Substitutions in a minibinder against a DUF4830 domain-containing protein

The target is a DUF4830 domain-containing protein from Bacillales.

Target sequence: MILAACASQNIDKEHLAYIENLGWTIQSFDSTEQVTLALAPETIANYEEATITFIEEYIGKEVTITSYTLKEKDPENDQLLVYIYEHQGEIIGTIGKIQNATPGIFNPANKAGLEIQFF

Starting binder sequence: GEFGFVADLKPTPKMKEKFDEMLREAGLSSIDELVDSIEVGKSRDYDFEFKGKKFRIRLLRKPPDESTSPYRVALWS

Predicted complex (target, then binder):
Amino acid sequence: MILAACASQNIDKEHLAYIENLGWTIQSFDSTEQVTLALAPETIANYEEATITFIEEYIGKEVTITSYTLKEKDPENDQLLVYIYEHQGEIIGTIGKIQNATPGIFNPANKAGLEIQFF
Amino acid sequence: GEFGFVADLKPTPKMKEKFDEMLREAGLSSIDELVDSIEVGKSRDYDFEFKGKKFRIRLLRKPPDESTSPYRVALWS
Repeated sequence: MILAACASQNIDKEHLAYIENLGWTIQSFDSTEQVTLALAPETIANYEEATITFIEEYIGKEVTITSYTLKEKDPENDQLLVYIYEHQGEIIGTIGKIQNATPGIFNPANKAGLEIQFF
Repeated sequence: GEFGFVADLKPTPKMKEKFDEMLREAGLSSIDELVDSIEVGKSRDYDFEFKGKKFRIRLLRKPPDESTSPYRVALWS
């Protein structure tokens, strides 16, 4: 009851399935917002270096961005975040964030590589 | 799929220790030593193998200032 209730609370089931299929565990919902996607060239370059390639074709389009805190931690034992991007009701990709670094971007789709060294 | 990680890193003890361990085991110098060999404002790539998997690390040496880390890391597999 206690763990099951916390896991189901305010977490979109499609988001939960998507993130768990990538190998991560959602701890809690943070926020959601709907924006017209605008990215500075530096941000685009940072995403490309992190092998995050889904986002460029959605620049100028309306997307929904939902933020979750993961149960997994970085080496400093600080929280990891994941952002789920949606367009017209469909998940188009995810971006991960490490809070002790700026920009601190990682690709959540490739957990195995990240786990070898950092988690 | 390829692993990807990009961060401006301050020299945090645990994160730096993890990078240094990876590099040392691969026969490379520490983060600080590698960054010291790079011109300010420039980057360099190092290819290596760690635990049977191929990685590339890109280190960018940043100008000193009060609000940013001394280097930026991009890591791929």

All structures and binding outcomes here are computational predictions, and none comes from an assay.

1. Is predicted binding to the target preserved, improved, or reduced following A74I? Improved. In the binder's fourth strand, Ala74 rests against the target's Glu49, and Ile74 keeps that partner. Isoleucine branches close to the backbone, a shape that suits strands, and it may also cover more of the glutamate's carbon chain. This variant becomes the running best.

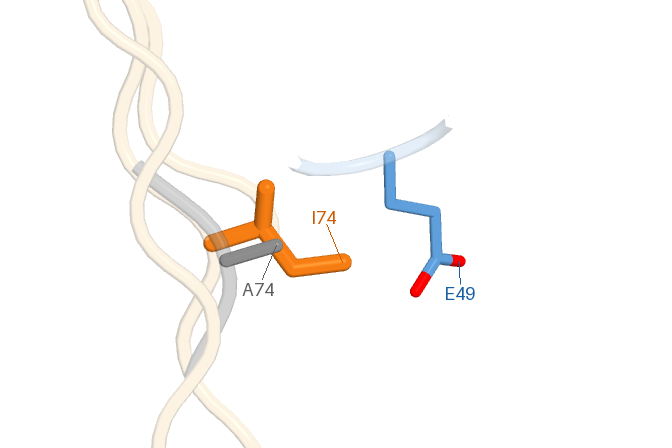
A74I beside target Glu49, with the old side chain in gray, the new one in orange and the target residue in blue. These views use one predicted model apiece and draw its polar contacts as dashes; the description keeps to bonds found in a majority of the models.

2. Does S69F reduce how well the binder is expected to hold onto the target? Yes, the expected hold is greatly reduced. Ser69 lies in a binder loop and has no lasting contact with the target. With phenylalanine there, the binder cannot be placed reliably on the target, so contacts offer no explanation. The running best keeps Ser69.

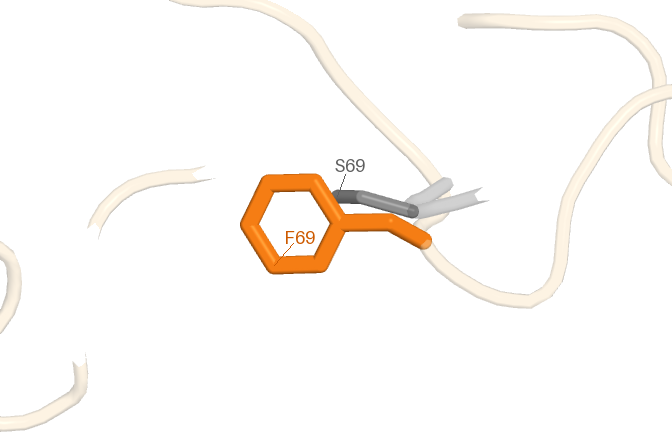
S69F, with the variant laid onto the earlier design's pose and no target residue near enough to draw.

3. Would T12K disrupt modelled binding to the target? No, it greatly enhances it. The binder's loop residue Thr12 lies against target Glu76, Asn100 and Ala101. Lys12 keeps those contacts and adds salt bridges to target Asp74 and Asp78, plus a hydrogen bond to the backbone of Gln99. A long, positive side chain appears well matched to this acidic patch. Elsewhere, binder Met15 and Glu2 gain contacts, while Arg72 loses its bonds to target Asn46 and Glu49. T12K is carried forward.

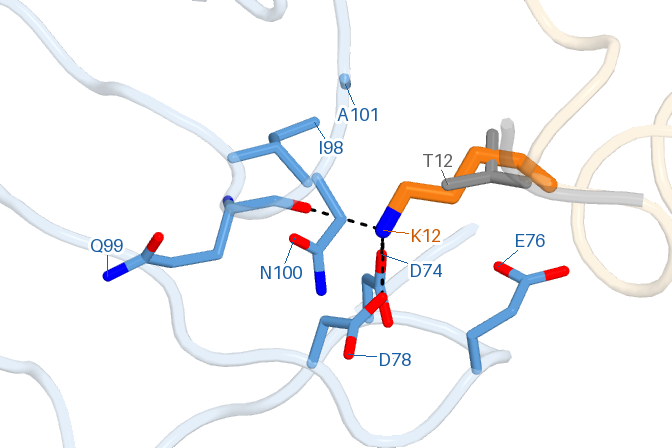
T12K among target Asp74, Glu76, Asp78, Gln99, Asn100 and Ala101.

4. True or false: K18R would cost the binder some of its predicted binding. True. In the binder's first helix, Lys18 touches target Pro75 and Phe118. Arg18 retains both and adds hydrogen bonds with target Gln117. Farther away, binder Arg72 regains its bonds, but Glu2 loses hydrogen bonds to target Thr51 and Asn107, and binder Arg58 loses its salt bridge to target Glu49. These losses may outweigh the gains. Lys18 stays.

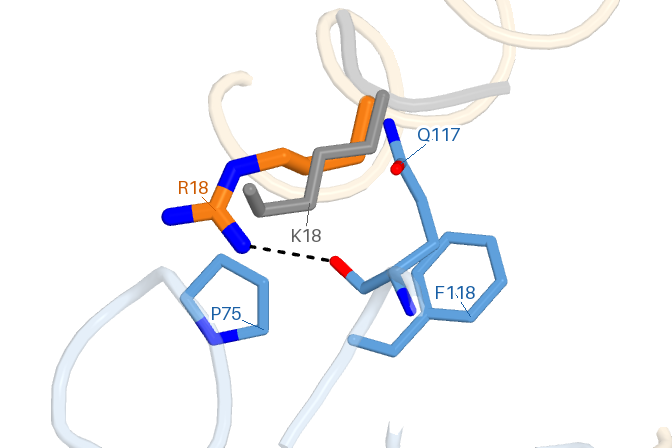
K18R beside target Pro75, Gln117 and Phe118.

5. What is the call on I74H: keep, cut, or indifferent? Cut; computed binding worsens sharply. Both Ile74 and His74 sit against target Glu49, so a change of partner does not account for the drop. The broad, polar ring may fit this strand site less well than a compact, branched side chain. The running best retains Ile74.

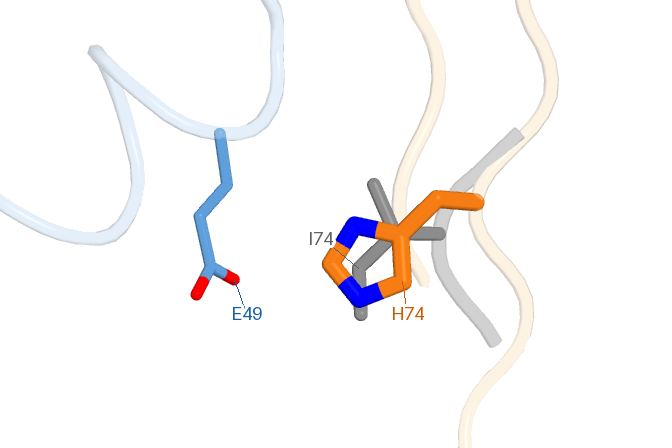
I74H next to target Glu49.

6. Following F5V, is predicted binding preserved, improved, or reduced? Reduced. Phe5, in the binder's first strand, nestles against target Ile98 and Phe106, whereas Val5 only grazes these and the nearby Ile105 and Leu114. Valine is probably too short to fill this hydrophobic patch. Binder Glu2 also loses its hydrogen bonds to target Thr51 and Asn107. The substitution is dropped.

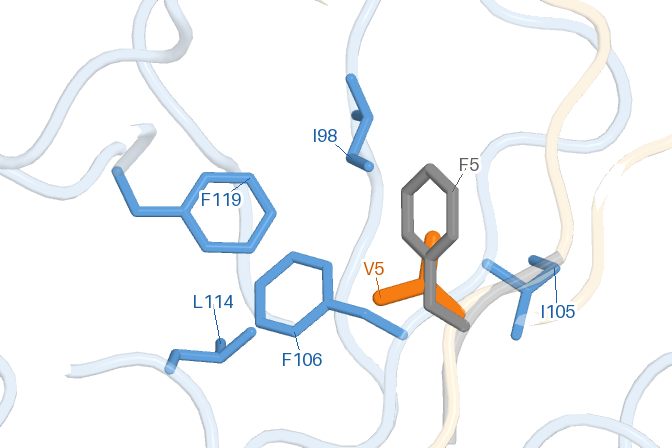
F5V among target Ile98, Ile105, Phe106, Leu114 and Phe119.

7. Does I74K loosen the binder's modelled hold on the target? Yes, the hold is predicted to weaken. Lys74 lies against target Glu49 as Ile74 does, and it also forms a salt bridge with it. The charge pair may not repay the cost of pinning down a flexible lysine and giving up the branched shape that suits a strand. Ile74 remains.

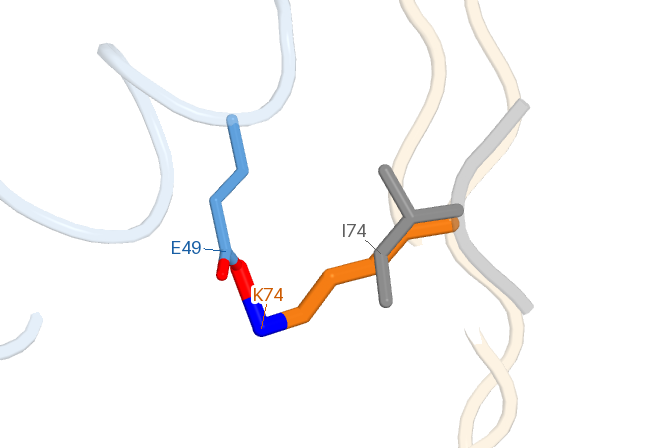
I74K next to target Glu49.

8. Would F5M disrupt binding to the target? No, it is predicted to enhance binding. The binder's Phe5 contacts target Ile98 and Phe106, while Met5 keeps steady contact only with Phe106, so the contacts alone do not explain the gain. Methionine is longer than valine and more pliable than phenylalanine, which may let it reach the hydrophobic patch with less strain. F5M joins the running best.

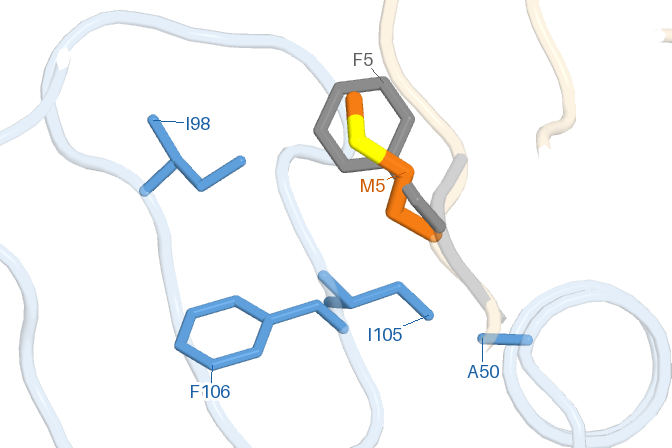
F5M among target Ala50, Ile98, Ile105 and Phe106.

9. True or false: F19W would cost the binder some of its computed binding. True, some is lost. Phe19, in the binder's first helix, presses against target Phe118, but Trp19 hardly meets it. Binder Lys18 and Leu75 lose their contacts with Phe118 too, suggesting that the larger ring unsettles the whole cluster around that target residue. Phe19 is retained.

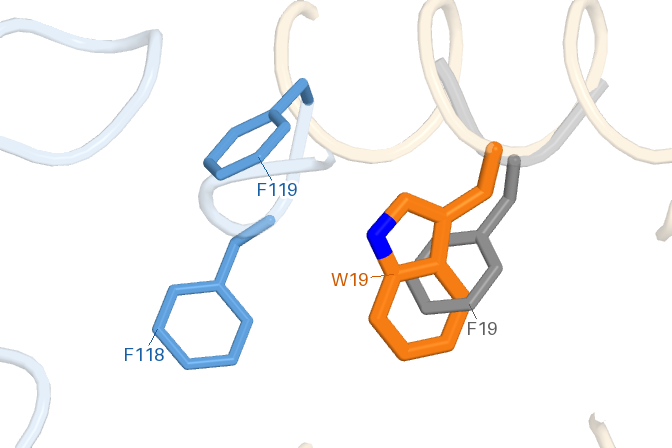
F19W beside target Phe118 and Phe119.

10. Keep, cut, or indifferent: where does I74T fall? Indifferent; predicted binding is about flat. Thr74 maintains isoleucine's contact with target Glu49 and adds a hydrogen bond to it, and binder Trp76 now leans on Glu49 as well. Threonine and isoleucine both branch at the first side-chain carbon, which suggests that shape matters more here than polar bonding. The running best continues with Ile74.

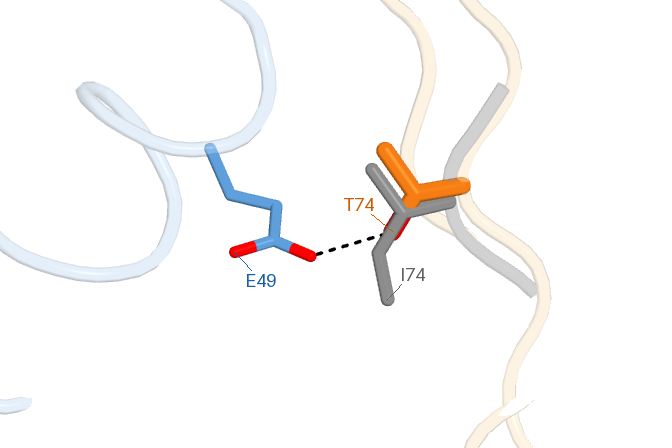
I74T next to target Glu49.

11. Is modelled binding preserved, improved, or reduced after A7L? Preserved. Ala7, in the binder's first strand, only skims the target stretch from Ala101 to Gly104. Leu7 makes fuller contact with Ala101, and binder Met5 picks up target Phe119, but binder Met15 loses touch with target Asp74 and Ile98. The gains and losses may roughly cancel, and the substitution is not carried forward.

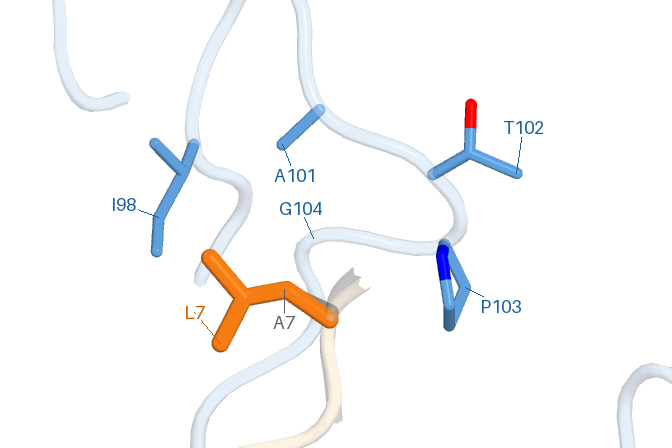
A7L beside target Ile98, Ala101, Thr102, Pro103 and Gly104.

12. Does P11N reduce how well the binder holds onto the target? No, the expected hold is essentially unaffected. Whether proline or asparagine, this binder loop residue makes only glancing contact with target Glu76 and Asn100, so its side chain probably contributes little. New contacts elsewhere, including a salt bridge from binder Lys12 to target Glu76, bring no clear benefit. This step leaves the running best unchanged.

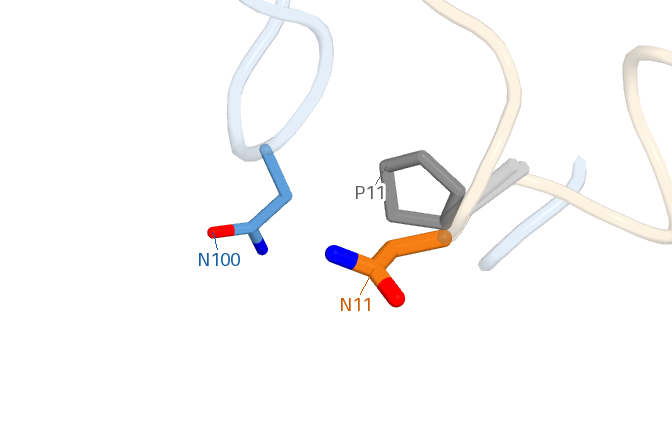
P11N near target Asn100.

13. Would A7F disrupt predicted binding to the target? Yes, it weakens it. Despite its size, the binder's Phe7 engages the target's Ala101 to Gly104 stretch no more closely than Ala7 does. Binder Met15 loses contact with target Asp74 and Ile98, but that also happens with the neutral A7L, so it cannot by itself explain the decline. A rigid ring may be harder to accommodate than leucine. Ala7 stays.

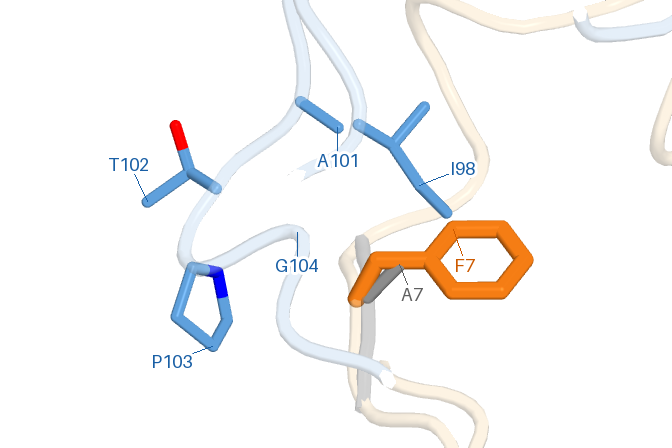
A7F beside target Ile98, Ala101, Thr102, Pro103 and Gly104.

14. True or false: K51M would cost the binder some of its binding. False; computed binding is retained. Lys51, in a binder loop, just brushes target Ile116. Met51 has no persistent target contact, although its neighbor Phe50 now meets Ile116. The position seems peripheral enough for the loss of charge to matter little. The running best keeps Lys51.

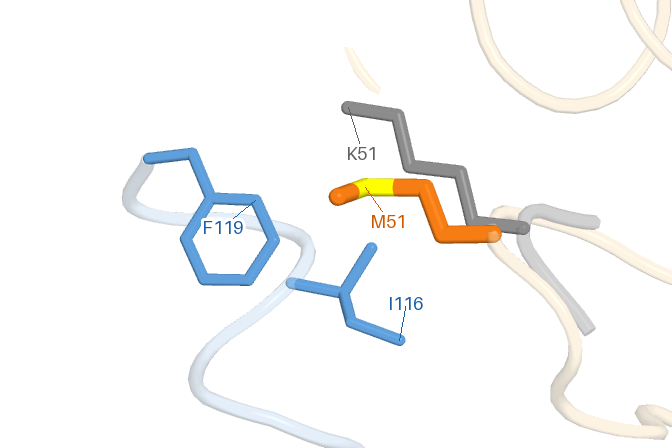
K51M near target Ile116 and Phe119.

15. What is the call on G4F: keep, cut, or indifferent? Cut; predicted binding is far worse. Gly4, in the binder's first strand, forms a backbone-to-backbone hydrogen bond with target Asn107. Phe4 lies against target Ile52 and Asn107 but lacks that bond, and binder Glu2, Val6 and Lys12 also lose contacts. The bulky ring probably pushes apart backbones that glycine lets approach closely. Gly4 remains.

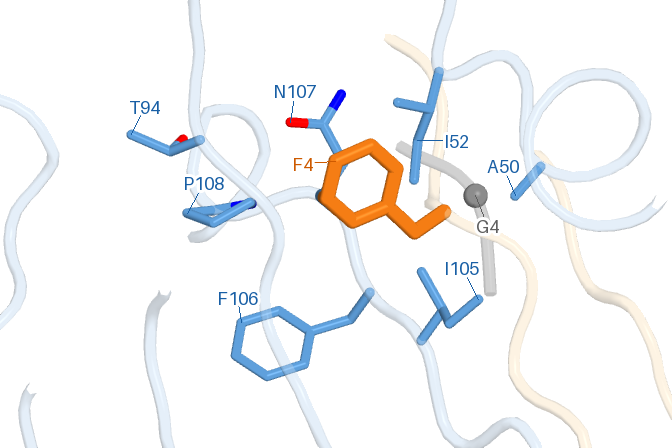
G4F among target Ala50, Ile52, Thr94, Ile105, Phe106, Asn107 and Pro108.

16. Is expected binding preserved, improved, or reduced following M15H? Greatly reduced. Met15, in the binder's first helix, contacts target Asp74, Pro75, Ile98 and Phe118 and makes a backbone hydrogen bond to Glu76. His15 keeps those side-chain contacts but trades the Glu76 bond for one to Asp74, while binder Met22 and Leu75 lose touch with target Phe118. A stiff, polar ring likely suits this partly hydrophobic site less well than a flexible methionine. Met15 is retained.

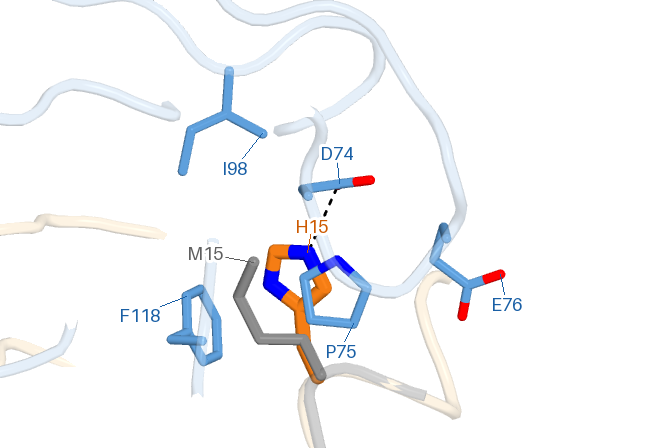
M15H among target Asp74, Pro75, Glu76, Ile98 and Phe118.

The best design overall is the step 8 variant, which carries F5M/T12K/A74I. It is predicted to bind far better than the starting design, and its interface is modelled with confidence.

Final binder sequence: GEFGMVADLKPKPKMKEKFDEMLREAGLSSIDELVDSIEVGKSRDYDFEFKGKKFRIRLLRKPPDESTSPYRVILWS

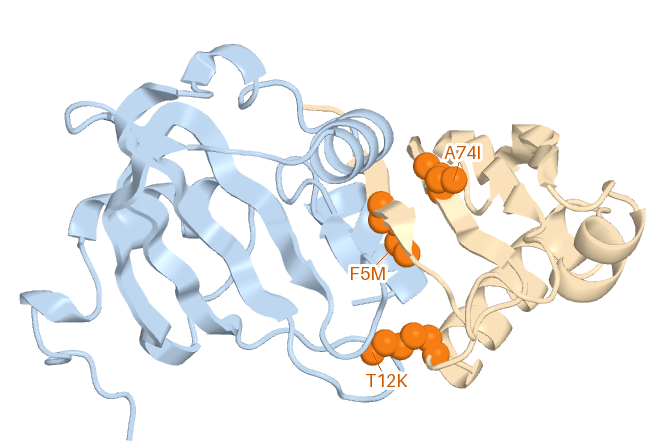
The final complex, with the target in pale blue, the binder in pale orange and the F5M/T12K/A74I side chains as orange spheres.

Against this target, the predictions favor a binder whose first strand and adjoining loop pair with the target's backbone: Gly4 with target Asn107, Val6 with target Gly104 and Ile105, and Asp8 with target Thr102. Binder position 5 does best with a long, flexible hydrophobic side chain against target Phe106. The largest predicted gain comes from lysine at binder position 12, reaching target Asp74 and Asp78. Binder Met15, Lys18, Phe19, Met22 and Leu75 surround target Phe118, a cluster best left intact, and binder position 74 favors isoleucine or threonine against target Glu49.

The predictions disfavor phenylalanine at binder positions 4, 7 and 69, a short valine at 5, histidine at 15 or 74, and larger replacements at 18 and 19. Leucine at 7, asparagine at 11 and methionine at 51 are tolerated without benefit. An added hydrogen bond or salt bridge is not enough in itself, as binder His15, Arg18 and Lys74 show: the predictions appear to reward one only when the side chain also fits its site.